Biochemist: An arginine on one of the target's strands sits between a glutamate and an aspartate from the binder. What are these proteins?

Structural biologist: The target is ureidoglycolate hydrolase from Selaginella moellendorffii, and its partner is a 75-residue minibinder. All structures and binding outcomes here are computational predictions, with no assay behind them.

Biochemist: The target sequence is: MRAVPITEENFRPFGQLLGKIGDGCEYGSGDAQLNLANGIPRFYLMELRKTGLRFKRITHHARVTQCLGSVGAHPWYMAVSLPSIVDPSSQHEGAVRSNAGGHYYLPPSHASVQVFKIDGPRFIKLNEGTWHAGPLFGDRDSMVFYNLELSDTNVVDHTTHVFEDDVLIED

The starting binder, our first baseline, is: MRELKVFESEEEIFEYGLKLLKEAAEKLGMDIEELKKASEEEQIKVFLALQKLGGDNFNQMVSITPDDLRDFLNE

The opening round is Q60→R, in the binder's fourth helix. What does the glutamine touch?

Structural biologist: It lies against target R49 and hydrogen-bonds to its backbone. The swap is predicted to diminish binding sharply. No reliable pose emerges, but a positive charge beside R49 would plausibly be repelled.

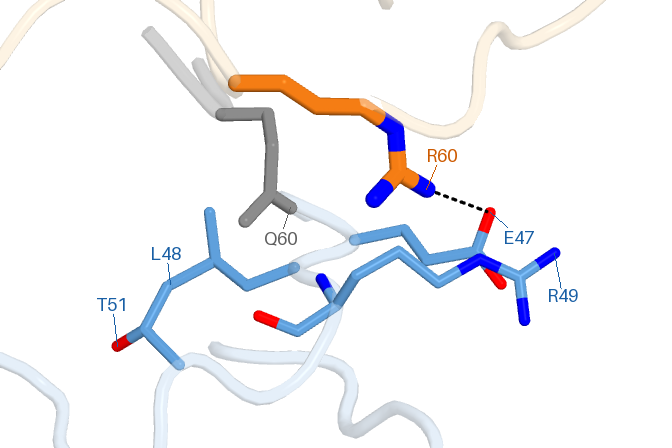
Q60→R near target E47, L48 and R49, with the old side chain gray, the new one orange and target residues blue. Here and below, any dashes link polar atoms that lie close in one sampled model; only those that persist from model to model count as bonds in the text.

Biochemist: Next door, N59 hydrogen-bonds to target Y44 and rests on M46. What about N59→R?

Structural biologist: That is predicted to diminish binding. The model cannot place this variant confidently, so I can only infer that a long, charged side chain fits poorly against those largely nonpolar residues.

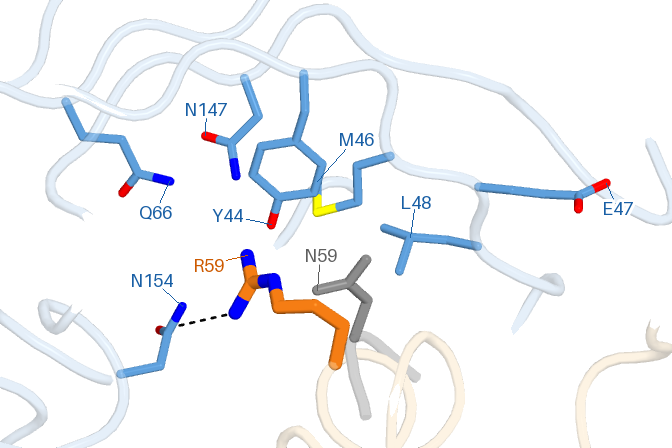
N59→R with target Y44, M46 and N154.

Biochemist: Farther along that helix, R70 donates a hydrogen bond to the backbone of target V155. How does R70→K fare?

Structural biologist: Predicted binding is essentially unchanged. Lysine makes the same bond, so either long, basic donor seems to serve. The baseline keeps arginine.

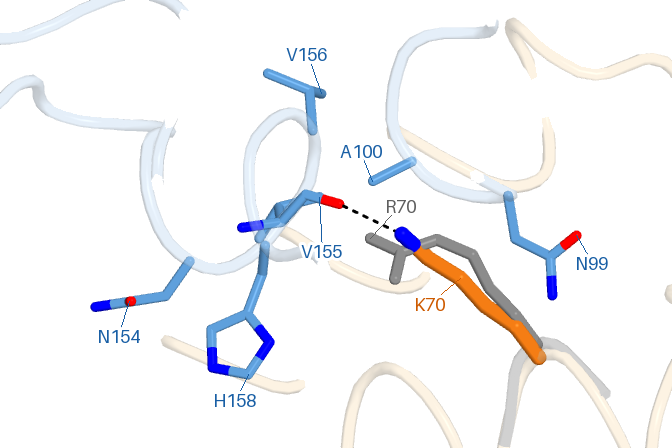
R70→K near target N99, V155 and H158.

Biochemist: In the first helix, E10 forms a salt bridge with target R57, the arginine I began with. What does E10→W do?

Structural biologist: It is predicted to diminish binding. Tryptophan lies against R57, as aromatic rings often do with arginine, but that apparently fails to replace the charge pairing.

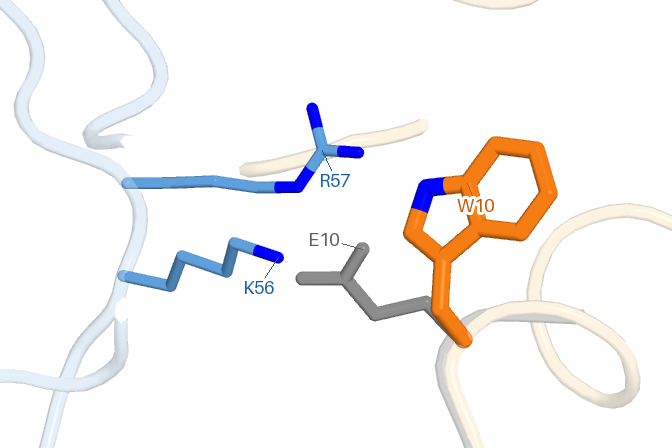
E10→W beside target K56 and R57.

Biochemist: Now a pair in the fourth helix, P66→M/D67→L. The proline only grazes target N154 and H158, while the aspartate touches T160 and hydrogen-bonds to its side chain and backbone.

Structural biologist: Together they are predicted to boost binding greatly, and both enter the baseline. M66 settles on target V155, and L67 on T160. Elsewhere, binder R70 gains a bond to the backbone of target N99, while binder Q51 and Q60 lose their bonds to the target backbone. Added nonpolar contact may outweigh the lost hydrogen bonds, and removing proline may steady the helix, but neither swap can take the credit alone.

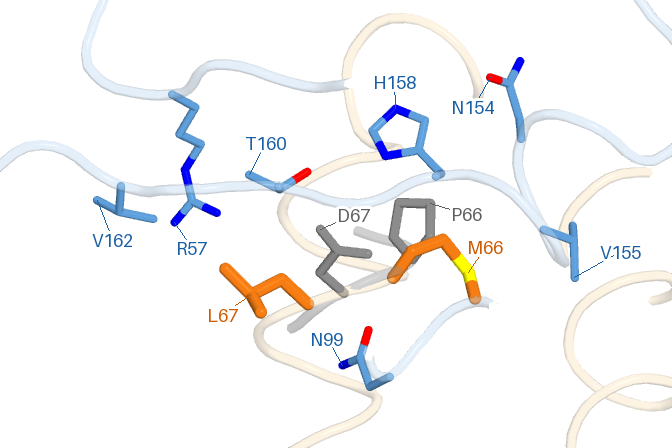
P66→M/D67→L with target N154, V155, H158 and T160.

Biochemist: What about L48→A/D68→Q? Binder L48, in the third helix, leans on target V155, and D68 makes a salt bridge with R57.

Structural biologist: The pair is predicted to diminish binding severely, and there is no trustworthy pose to inspect. Alanine shortens a hydrophobic contact and glutamine removes a complementary charge. Either loss, or both, could be responsible.

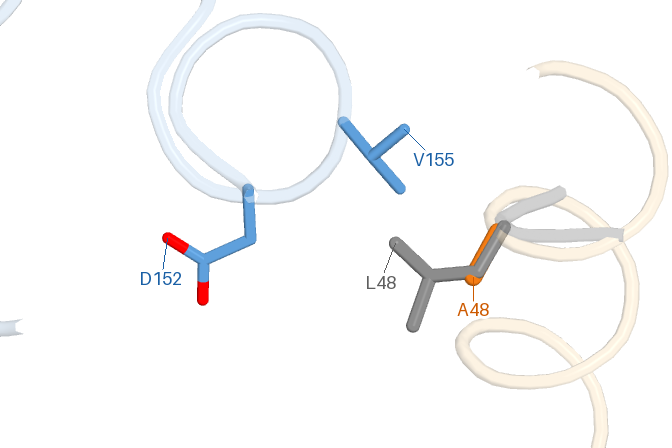
L48→A near target D152 and V155, with the variant laid onto the earlier design's pose.

Biochemist: Then comes N59→P/L67→D. The asparagine still meets target Y44 and M46, and the leucine covers T160.

Structural biologist: This combination is predicted to diminish binding. P59 keeps the M46 contact without the bond to Y44. D67 hydrogen-bonds to T160 and forms a salt bridge with R57, while binder I64 loses its contact with that arginine. The new polar bonds may not repay the cost of stripping water from aspartate, though this round cannot separate the swaps.

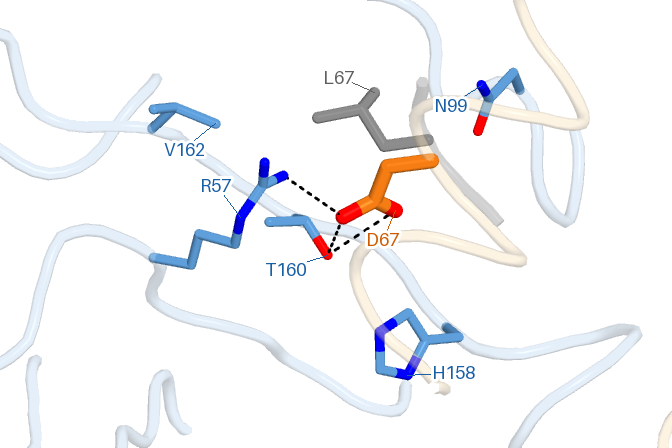
L67→D with target R57, H158 and T160.

Biochemist: S63, also in the fourth helix, only brushes target R57, H158 and T160. What happens with S63→D?

Structural biologist: It is predicted to boost binding, and joins the baseline. D63 fits against R57 and T160 and hydrogen-bonds to T59 and H158. Binder Q60 regains its bond to the R49 backbone, and binder D71 its bond to target N99. The carboxylate seems to reach polar partners that serine could not, with the positive R57 close by.

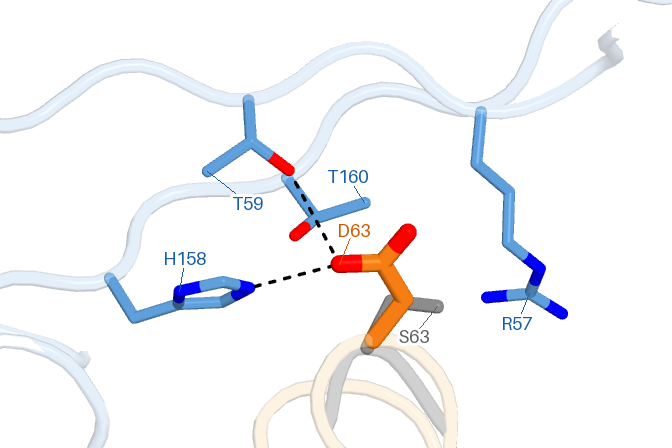
S63→D among target R57, T59, H158 and T160.

Biochemist: Back to L67, on target T160. How does L67→Y compare?

Structural biologist: The ring is predicted to diminish binding. It extends to target V162 as well as T160, but binder D63 loses its own contact with T160, and the Q60 bond goes. I suspect the extra bulk disturbs its neighbors.

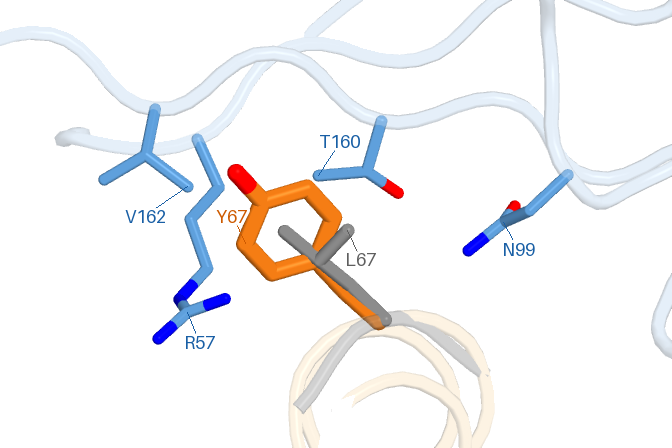
L67→Y with target R57, T160 and V162.

Biochemist: And N59→P by itself, where asparagine bonds to target Y44 and touches M46?

Structural biologist: Predicted binding stays about level, so the baseline keeps N59. Proline holds on to M46, while the bonds to Y44 and the R49 backbone disappear at little apparent cost. Given the arginine result, compactness may matter more here than hydrogen bonding. It also points to L67→D as the likelier cause of the earlier pair's decline, although the baseline has changed since.

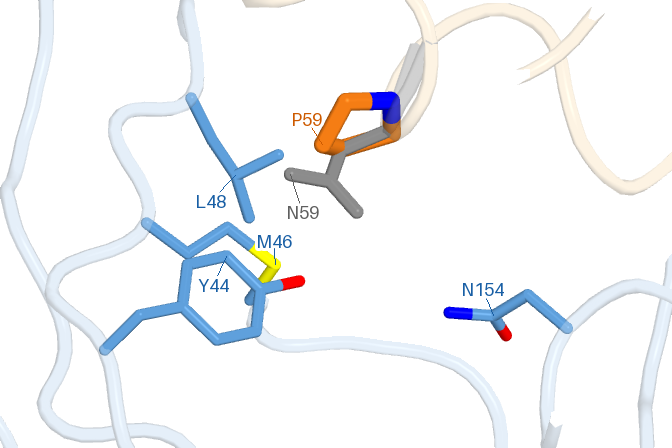
N59→P beside target Y44 and M46.

Biochemist: D63 bonds to target T59 and H158 and lies against R57 and T160. What does D63→G do?

Structural biologist: Glycine is predicted to diminish binding markedly. It scarcely reaches R57 and H158, and the bonds from binder Q60 and D71 vanish too. Removing the side chain presumably leaves a gap, and glycine may also loosen the helix.

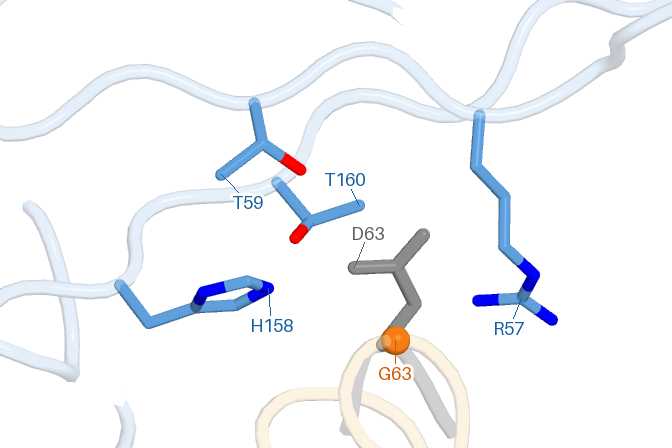
D63→G with target R57, T59, H158 and T160.

Biochemist: In the third helix, L48 still leans on target V155. What about L48→M?

Structural biologist: It makes no appreciable difference to predicted binding, and leucine stays. Methionine touches target D152 as well as V155, while Q60 loses its bond. A hydrophobic side chain of similar size seems to do the same job.

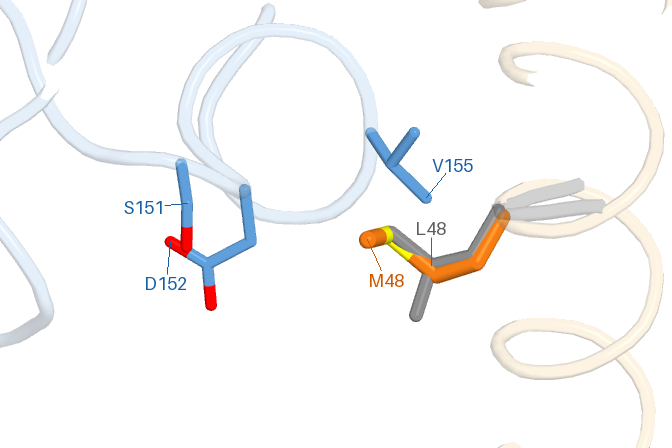
L48→M near target S151, D152 and V155.

Biochemist: Take D63→L, again replacing the aspartate that bonds to target T59 and H158.

Structural biologist: That is predicted to diminish binding. Leucine contacts R57, T59 and H158, and its backbone bonds to R57, but aspartate's side-chain hydrogen bonds are gone. Binder F58 and M66 pick up contact with target N154, evidently without making up the difference. Filling the space appears to count for less than matching its polarity.

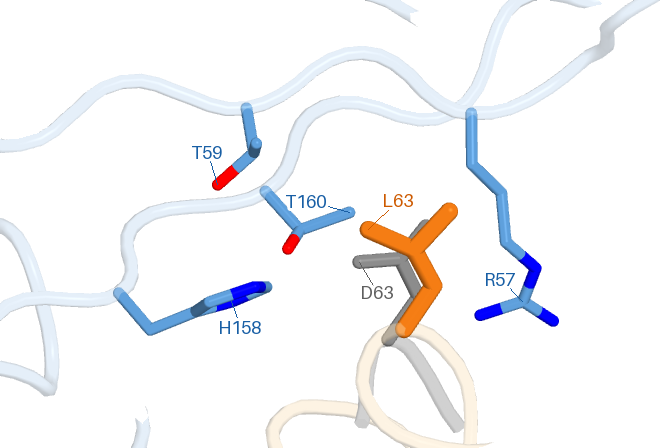
D63→L among target R57, T59, H158 and T160.

Biochemist: How about V62→L/L67→H? In the fourth helix, V62 sits against target N154 and H158, and L67 against T160.

Structural biologist: These swaps are predicted to diminish binding substantially. Both new side chains keep the old partners, so the contacts explain little. As with tyrosine at 67, binder D63 loses T160 and the Q60 bond goes. Crowding from L62 or the polar ring of H67 could be at fault.

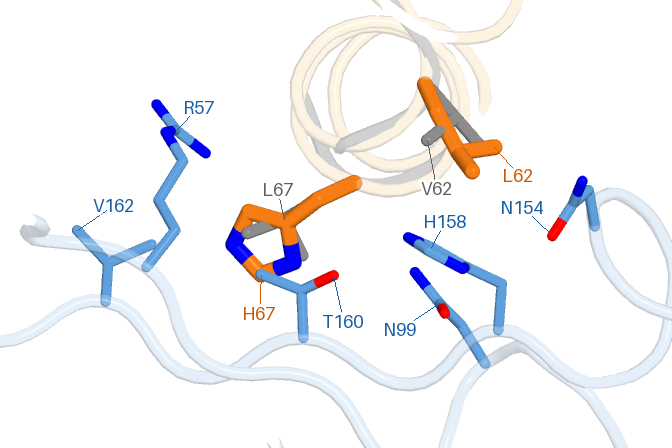
V62→L/L67→H with target N154, H158 and T160.

Biochemist: In the binder's N-terminal loop, R2 has no lasting contact with the target. What comes of R2→S?

Structural biologist: Serine is predicted to boost binding, and is carried into the baseline. It hydrogen-bonds to target E47. A short hydroxyl side chain may hold that position more readily than a flexible arginine, and dropping a positive charge near target R49 could help too.

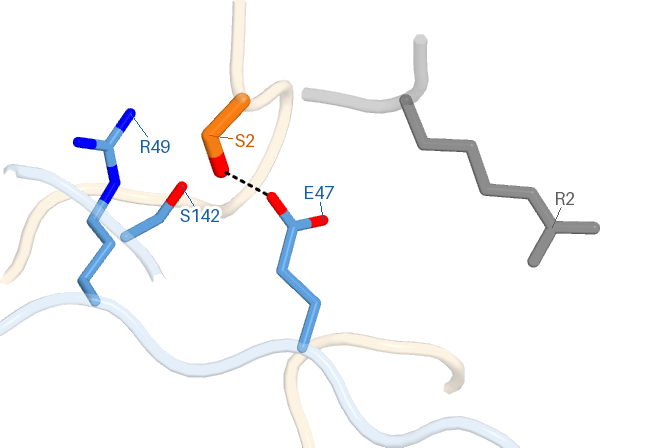
R2→S near target E47, R49 and S142, with the old binder laid onto the new pose.

Biochemist: In the same loop, L4 nestles against target E47, L48 and R49. And L4→F?

Structural biologist: The swap is predicted to diminish binding. Phenylalanine keeps E47 and R49 but loses target L48, which binder Q60 now touches. The flat ring probably fits this stretch of strand less closely than a branched leucine.

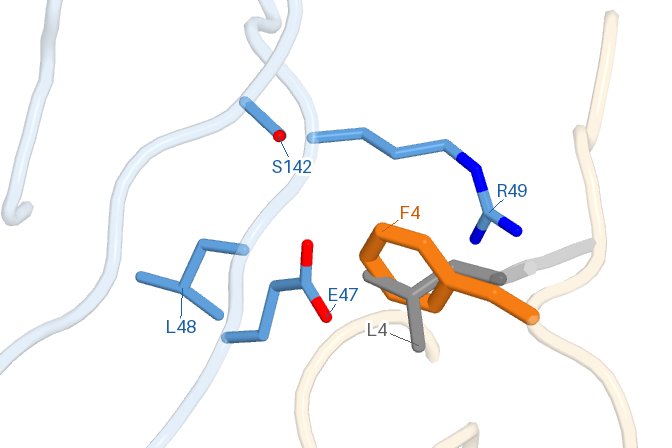
L4→F with target E47, L48 and R49.

Biochemist: Which design comes out best overall?

Structural biologist: The one carrying R2→S/S63→D/P66→M/D67→L. Its modelled interface is confident, and its predicted binding is far stronger than the starting binder's.

Its sequence is: MSELKVFESEEEIFEYGLKLLKEAAEKLGMDIEELKKASEEEQIKVFLALQKLGGDNFNQMVDITMLDLRDFLNE

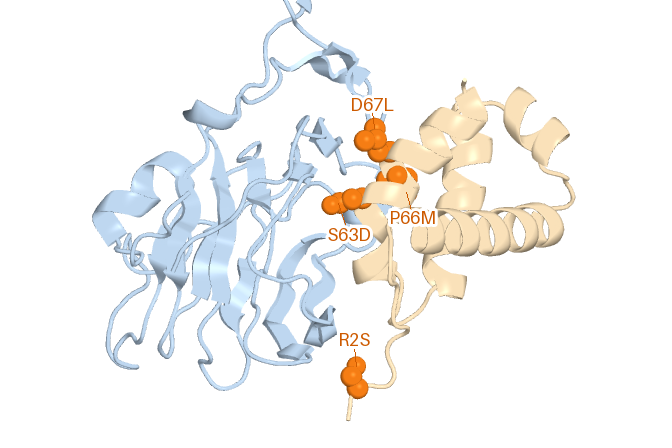
The whole final complex, with the target pale blue, the binder pale orange and side chains that differ from the start as orange spheres.

Biochemist: So what does this target want from a binder?

Structural biologist: The predictions favor a fourth helix that combines well-placed acids with moderately sized hydrophobic residues. Aspartate at binder 63 engages target T59 and H158, while E10 and D68 pair with target R57, although D68 never changes alone. M66 and L67, which arrive together, cover target V155 and T160, with valine at binder 62 against N154 and H158.

Around that core, they favor leucine or methionine at binder 48, glutamine at 60, a compact residue at 59, and arginine or lysine at 70. In the N-terminal loop, serine at 2 and leucine at 4 suit the target strand from E47 to R49.

They disfavor arginine at binder 59 or 60, aromatic rings at 4, 10 or 67, and glycine or leucine at 63. Aspartate at 67 also looks unfavorable, as do the pairs L48→A/D68→Q and V62→L/L67→H. Extra contacts alone do not ensure stronger predicted binding, since each side chain seems to need the size and polarity of its own patch.